A binder at this site had to cover a patch of exposed leucine, methionine and alanine while accommodating the glutamates, arginine and histidine around it. Burying the nonpolar surface without stranding those polar groups was the chemical problem. The target was a cation transporter from a Candidatus Dojkabacteria bacterium, possibly just one domain of it, and the binder was a 94-residue minibinder. All structures and outcomes were computed rather than measured, so each change in binding reflects how a modelled interface was judged.

Target sequence: MKKTLNIQGMHCDACISLIKMELEEVGIAQDSVSIRVDSLNSRGVLTLADIEETQLEKAVERINSLGSYQVL

Starting binder: GPNYTWKEAKDIVLQSDDILKAVRALKFLLVEKGESKKAFTLLQLFADRQAPKSPKIAELKNKLAEMKEELKKISEKEKIKLILEAINELEAIA

Folding the sequences together gives this model.
Amino acid sequence: MKKTLNIQGMHCDACISLIKMELEEVGIAQDSVSIRVDSLNSRGVLTLADIEETQLEKAVERINSLGSYQVL
Amino acid sequence: GPNYTWKEAKDIVLQSDDILKAVRALKFLLVEKGESKKAFTLLQLFADRQAPKSPKIAELKNKLAEMKEELKKISEKEKIKLILEAINELEAIA
Repeated sequence: MKKTLNIQGMHCDACISLIKMELEEVGIAQDSVSIRVDSLNSRGVLTLADIEETQLEKAVERINSLGSYQVL
Repeated sequence: GPNYTWKEAKDIVLQSDDILKAVRALKFLLVEKGESKKAFTLLQLFADRQAPKSPKIAELKNKLAEMKEELKKISEKEKIKLILEAINELEAIA
């Protein structure tokens, strides 16, 4: 399935790198992840392609556990 | 030296304002674990978060951004060396 998540707290390229690393840890390939960042509002739009619902739940939990980011 | 899990090192670098705590965690990831990409990413995030508070860290942040392209072109041993030099610059600011 394809899902879009909004993430509060993203404002730089290193944020993108960190989130992609964390998603890879839960089995989501970096090629399945697209992130656009609105640095003015510190918001990221994360698009996940070809994922399972359990992967989505793990992704949200993993991102929220970072402390600096909040899935909206 | 201290022994960190990925989660512990990540939490320290992302949340602490203590430069020396961050340096210890970054050096562990880089030197003890050989995790050059993880260490560099966390170093960039620390410098980005601290740059408004410190002109010296803001200067380091800019050097890290320029360094990113060079890191793509060199061996893992040389990546570790360059990243360690950048972590040592951060330590000297402490």

The binder's first and third helices flanked the target's Leu18. Each variant added binder mutations to the parent sequence, meaning the best design up to that point.

Lys37→Arg + Lys38→Leu altered the third helix, where Lys37 rested on the target's Met21 and Lys38 formed a salt bridge with its Glu25. Binding was expected to fall sharply relative to the parent sequence. No reliable complex emerged. Leucine could not pair with a carboxylate, which may have mattered, though the arginine was not tested separately.

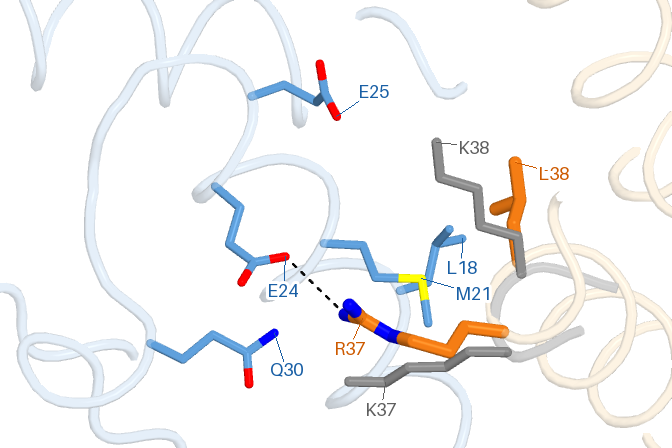
Lys37→Arg + Lys38→Leu near the target's Met21 and Glu25, with old side chains in gray, new ones in orange and target residues in blue. The close-ups each come from a single predicted structure, whose polar contacts are dashed; only those that persist from model to model count as bonds in the text.

Lys10→Gly + Leu45→Thr involved both helices. Lys10 lay against the target's Leu66 and paired with its Glu22, close to the like charge of its Arg62, while Leu45 covered the target's Ala14, Cys15 and Leu18. The predicted call was much worse, and the binder's placement became uncertain. Glycine removed an ion pair and threonine offered less nonpolar surface, so either could have contributed.

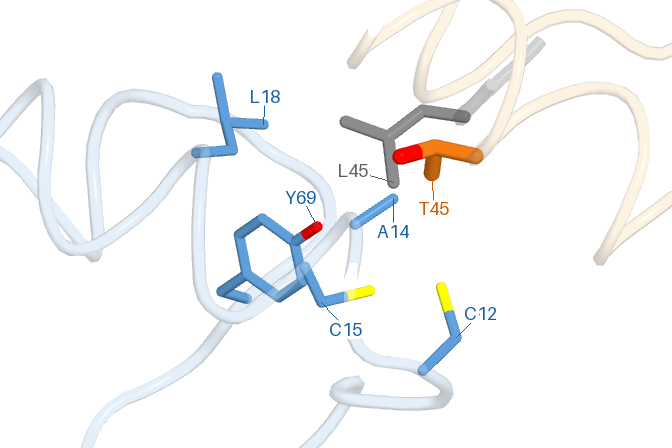
Leu45→Thr beside the target's Ala14, Cys15 and Leu18.

Leu14→Ile + Gln44→Leu + Leu45→Arg replaced residues touching the target's Leu18, its Ala14 and its Ala14–Cys15–Leu18 patch, respectively. In modelled binding, the advantage went heavily to the parent sequence. The variant had no dependable docking arrangement. Placing arginine's charge on a nonpolar patch was a plausible cause, but the other mutations could not be excluded.

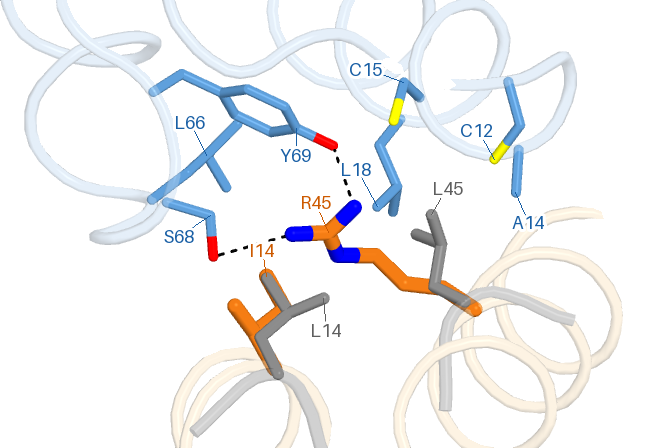
Leu45→Arg + Leu14→Ile around the target's Cys15, Leu18 and Tyr69.

Trp6→Ala + Thr41→Met changed a tryptophan that touched the target's Leu18 and hydrogen-bonded to its Glu22, and a threonine nestled against its Ser17, Leu18 and Met21. Together they made predicted binding far weaker, leaving no trustworthy structure of the complex. Alanine lacked both the ring and its hydrogen-bond donor, and methionine may have been too long for its space.

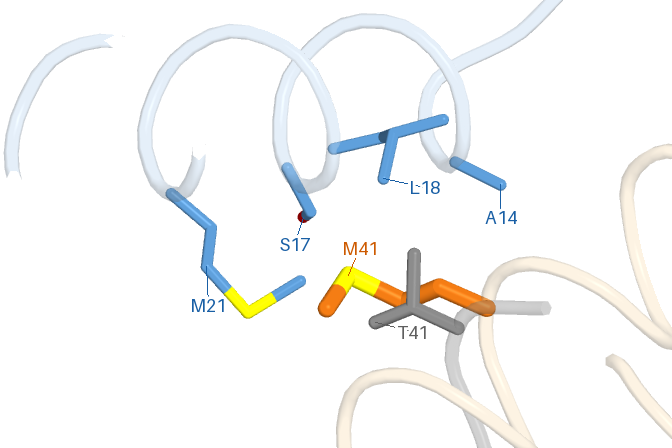
Thr41→Met facing the target's Ser17, Leu18 and Met21.

Trp6→Thr + Leu14→Thr substituted two residues that met the target's Leu18, the tryptophan also bonding to its Glu22. Compared with the parent sequence, this produced much looser computed binding. The position of the binder was unresolved. Two short, partly polar side chains probably left the target's leucine poorly covered.

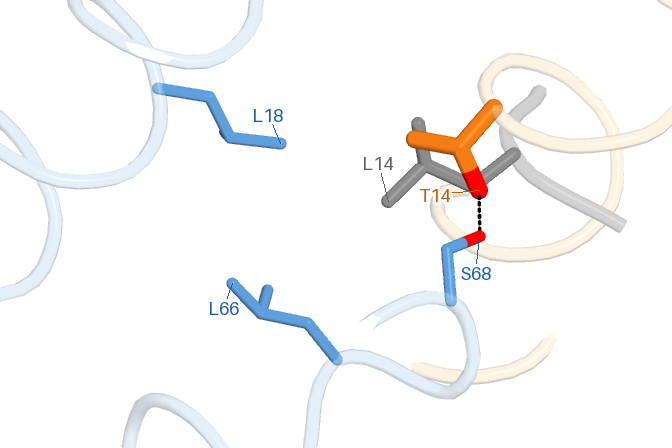
Leu14→Thr near the target's Leu18, Leu66 and Ser68.

Lys7→Tyr + Gln44→Leu combined a position lacking steady target contact with one touching the target's Ala14. With both in place, the binder was predicted to underperform the parent sequence by a wide margin. No convincing bound arrangement was found, and the modest original contacts did not explain so large a loss.

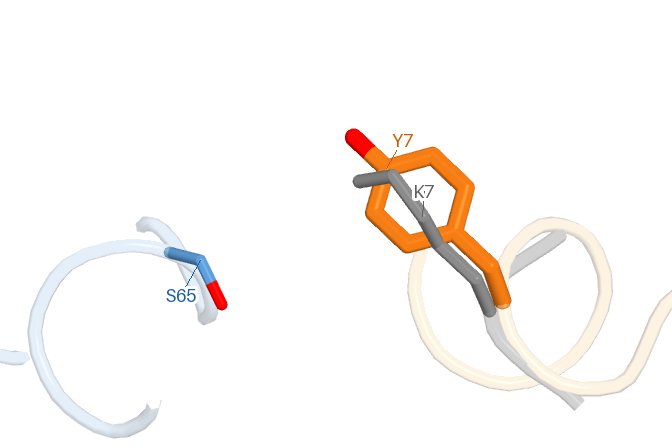
Lys7→Tyr near the target's Ser65, with the variant overlaid on the earlier design's pose.

Lys10→Glu + Gln15→Ile reversed the charge paired with the target's Glu22 and replaced a glutamine that only grazed its Leu66. Binding was expected to decrease greatly, and the complex could not be modelled with confidence. Repulsion from the target's Glu22 was a reasonable suspect, even with its Arg62 nearby, although the isoleucine's share was unknown.

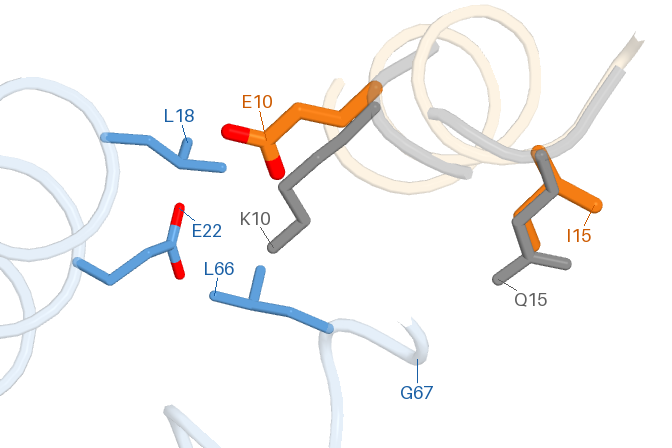
Lys10→Glu + Gln15→Ile by the target's Glu22 and Leu66, with the variant overlaid on the earlier design's pose.

Leu45→Trp + Asp48→Leu altered the leucine on the target's Ala14, Cys15 and Leu18 and the aspartate hydrogen-bonded to its His11. The computed verdict was worse, with no settled binding geometry. Tryptophan may have crowded the patch, and leucine could not keep the side-chain hydrogen bond.

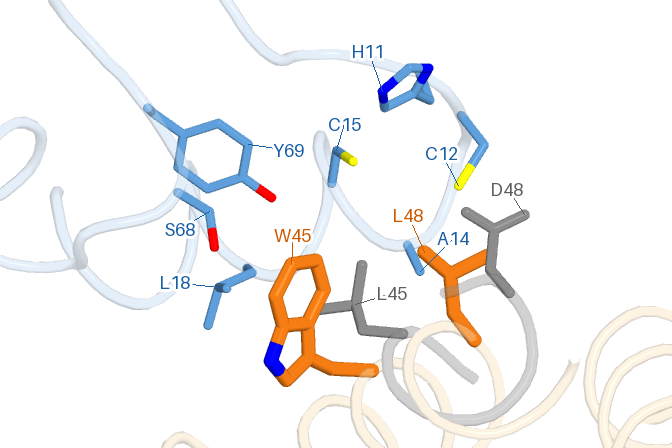
Leu45→Trp + Asp48→Leu near the target's His11, Cys12, Ala14 and Leu18.

Lys37→Ser + Asp48→Glu + Lys68→Ala changed residues that, in order, leaned on the target's Met21, bonded to its His11 and brushed its Asp13. The prediction strongly favored the parent sequence and gave the variant no credible placement. Serine may have been too short to cover the methionine, or glutamate too long to suit the histidine.

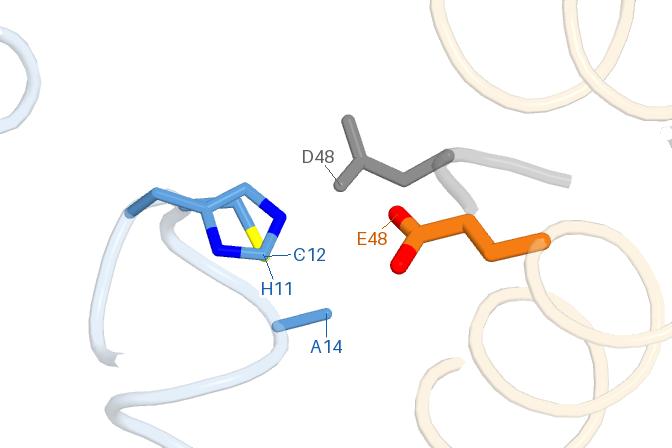
Asp48→Glu beside the target's His11, Cys12 and Ala14.

Val13→Ala + Lys37→Glu trimmed a valine with no lasting target contact and reversed the charge of the lysine on the target's Met21. The pair made predicted binding stronger, and this variant became the parent sequence. Glu37 still lay against the methionine, and the binder's Asp48 gained contact with the target's Cys12. Position 37 apparently did not need a positive charge, but the contacts did not reveal which mutation helped.

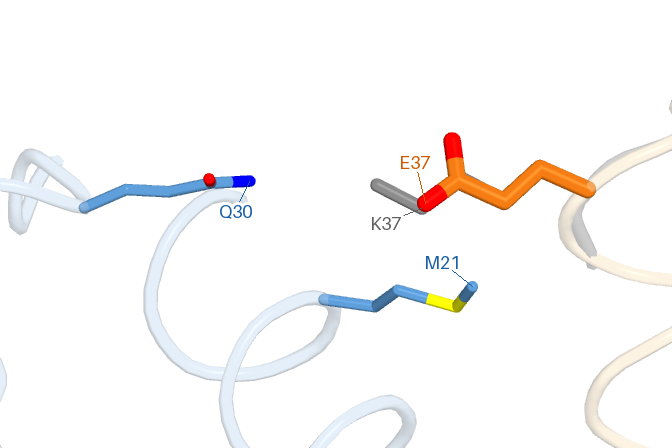
Lys37→Glu near the target's Met21 and Gln30.

Leu14→Tyr + Leu45→Ile replaced two leucines at the target's Leu18, the second also reaching its Ala14 and Cys15. Against the new parent sequence, this produced far looser modelled binding. The binder had no well-defined position. A rigid tyrosine ring may have fitted poorly, though this variant alone could not separate the mutations.

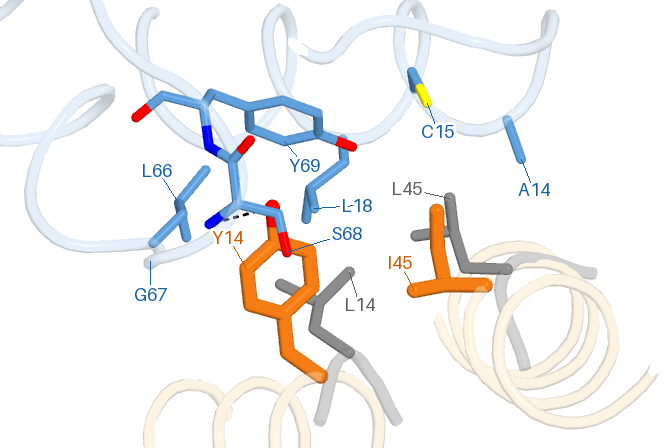
Leu14→Tyr + Leu45→Ile around the target's Ala14, Leu18 and Tyr69.

Lys38→Arg + Leu45→Ile changed a lysine that by then rested on the target's Met21, together with the leucine on its Ala14, Cys15 and Leu18. The binder was predicted to outbind the parent sequence, and both mutations were carried forward. Arg38 formed a salt bridge with the target's Glu25, perhaps helped by its long reach and broad charged group. Ile45 kept the target's Ala14 and Leu18 but not Cys15, while the binder's Leu14 gained the target's Tyr69. Since isoleucine was acceptable here, tyrosine became the likelier cause of the preceding loss.

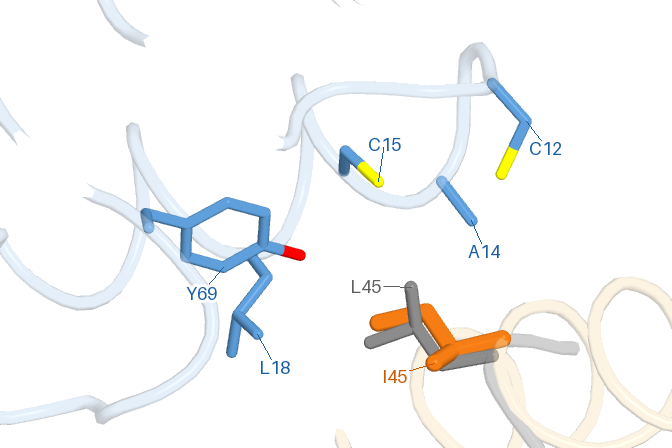
Leu45→Ile against the target's Ala14, Cys15 and Leu18.

Lys10→Leu + Ile45→Pro replaced the lysine that spanned the target's Leu18, Glu22 and Leu66 and the isoleucine on its Ala14 and Leu18. Binding was expected to drop steeply, and no reliable complex was obtained. Leucine gave up the salt bridge to the target's Glu22, while proline, lacking a backbone amide hydrogen, may have distorted the third helix.

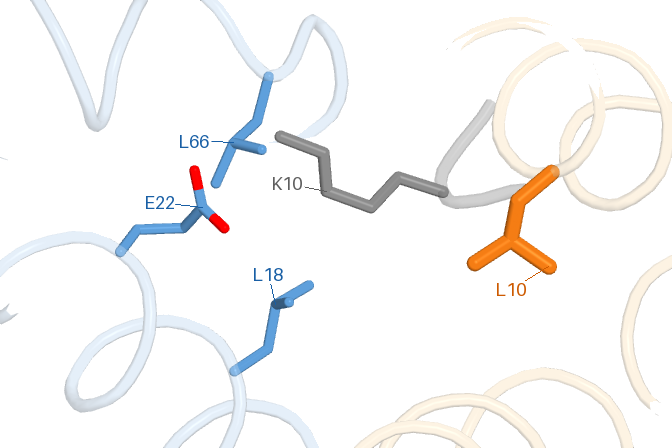
Lys10→Leu near the target's Leu18, Glu22 and Leu66, with the variant overlaid on the earlier design's pose.

Thr41→Ile + Ile74→Val changed the threonine against the target's Ser17, Leu18 and Met21 and a loop residue without steady target contact. The predicted call was no real difference, so the parent sequence stayed. Ile41 touched the same target residues, and Val74 remained uninvolved. Isoleucine shared threonine's branched shape, suggesting that the hydroxyl was dispensable.

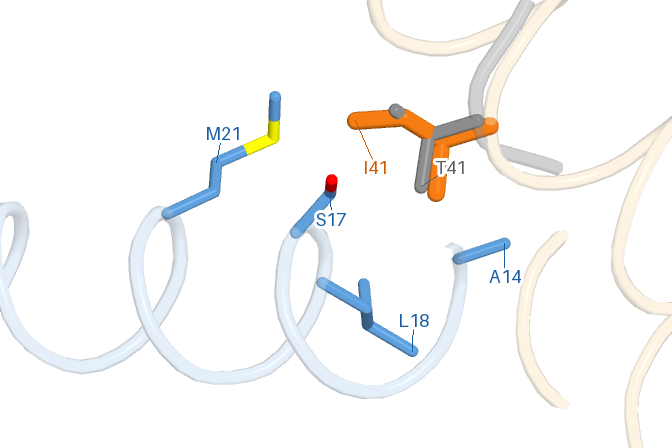
Thr41→Ile facing the target's Ser17, Leu18 and Met21.

Lys10→Tyr + Gln44→Leu altered the lysine at the target's Leu18, Glu22 and Leu66 and the glutamine at its Ala14. The computed advantage lay with the parent sequence. Leu44 kept its contact, but Tyr10 traded the salt bridge for a hydrogen bond and lost the target's Leu66. The binder's Trp6 also let go of the target's Leu18 and Glu22. New links from the binder's Lys7, Gln15 and Arg38 to the target's Ser65 backbone, Gly67 and Glu22, respectively, apparently did not compensate.

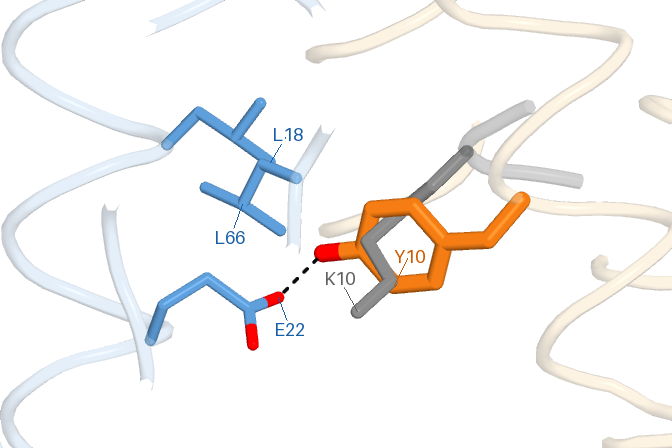
Lys10→Tyr beside the target's Leu18, Glu22 and Leu66.

Leu14→Met + Glu37→Asp changed the leucine lying against the target's Leu18, Ser68 and Tyr69 and shortened the glutamate on its Met21. This made modelled binding much weaker. Met14 kept those partners and added the target's Leu66, whereas Asp37 scarcely reached the methionine. Lost coverage or Met14's flexibility may have contributed, but the contacts did not account for the size of the drop.

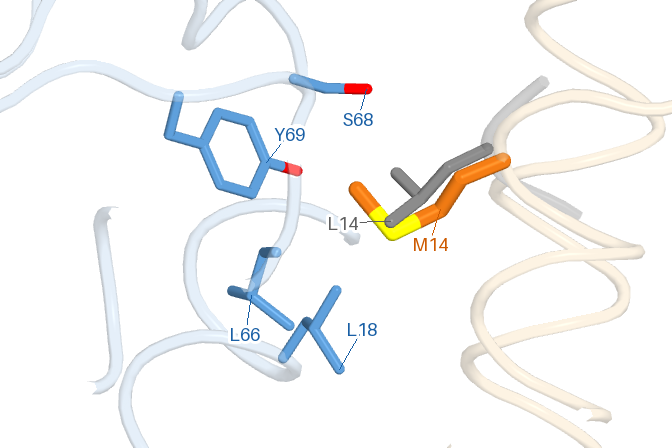
Leu14→Met among the target's Leu18, Leu66, Ser68 and Tyr69.

Lys21→Glu + Ala39→Ser + Met67→Ile involved binder positions with no persistent target contact. This variant produced roughly equivalent predicted binding and was not retained. The new side chains made no steady contact either, consistent with their having little influence on the interface.

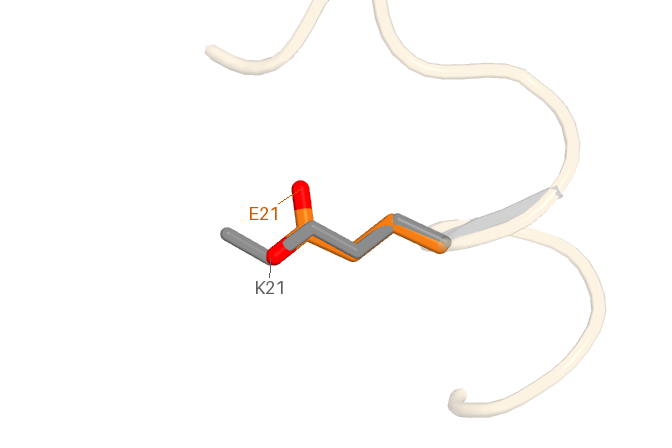
Lys21→Glu, with no target residue close enough to be drawn.

Ala9→Ile + Thr41→Ile + Asn62→Lys combined two positions lacking steady target contact with the threonine on the target's Ser17, Leu18 and Met21. The binder was predicted to outperform the parent sequence, and all three mutations were kept. Ile41 held the same partners, while Ile9 and Lys62 made no lasting contact. The binder's Leu42 took up the target's Leu18 as Trp6 and Lys10 left it, and Leu14 exchanged packing on the target's Ser68 for a backbone hydrogen bond to it. Because Thr41→Ile had earlier accompanied a tie, the gain may have depended on the other mutations subtly resetting the helices.

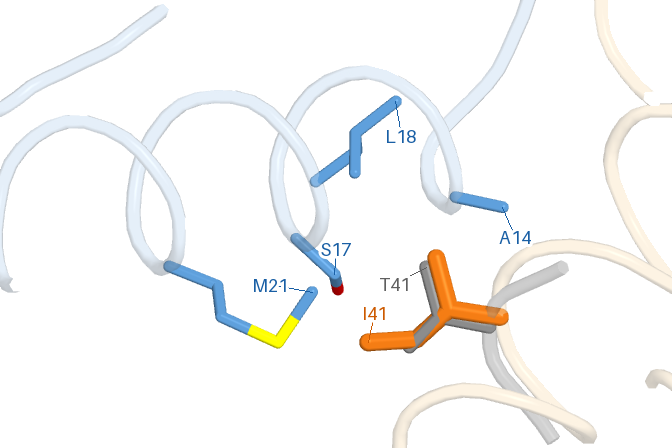
Thr41→Ile near the target's Ala14, Ser17, Leu18 and Met21.

That variant was the best overall, with a confidently modelled interface and much stronger predicted binding than the start. It carried Ala9→Ile + Val13→Ala + Lys37→Glu + Lys38→Arg + Thr41→Ile + Leu45→Ile + Asn62→Lys.

Final binder: GPNYTWKEIKDIALQSDDILKAVRALKFLLVEKGESERAFILLQIFADRQAPKSPKIAELKKKLAEMKEELKKISEKEKIKLILEAINELEAIA

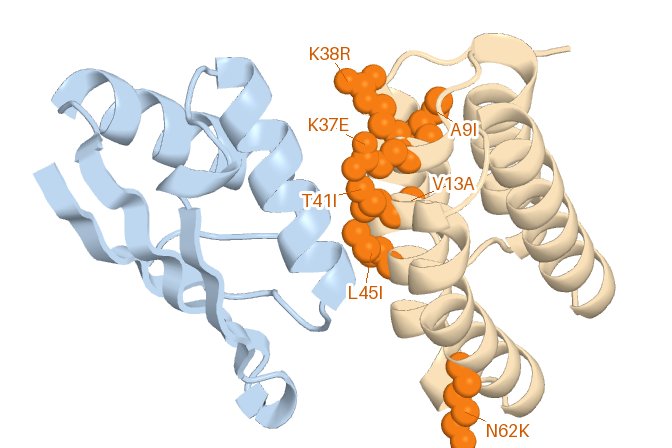
The final complex, with the target in pale blue, the binder in pale orange and side chains that differ from the start as orange spheres.

The predictions favored enclosing the target's Leu18 with medium-sized aliphatic side chains: leucine at binder positions 14 and 42, and isoleucine at 41 and 45, where the original threonine and leucine also served. Around that core, they favored the binder's Trp6 and Lys10 engaging the target's Glu22, and Arg38 pairing with its Glu25. The binder's Gln44 and Asp48 completed the edge at the target's Ala14 and Cys12, while position 37 accepted the longer lysine or glutamate.

Predicted binding fell in variants that shrank Trp6, replaced Leu14, Gln44 or Asp48, removed the positive charge at 10 or 38, shortened position 37, or put a polar, charged, bulky or helix-breaking residue at 45. Because mutations always came in groups, these were cautions rather than proven individual effects. Overall, the predictions favored a compact nonpolar center bordered by long, positively charged side chains that reached the target's glutamates.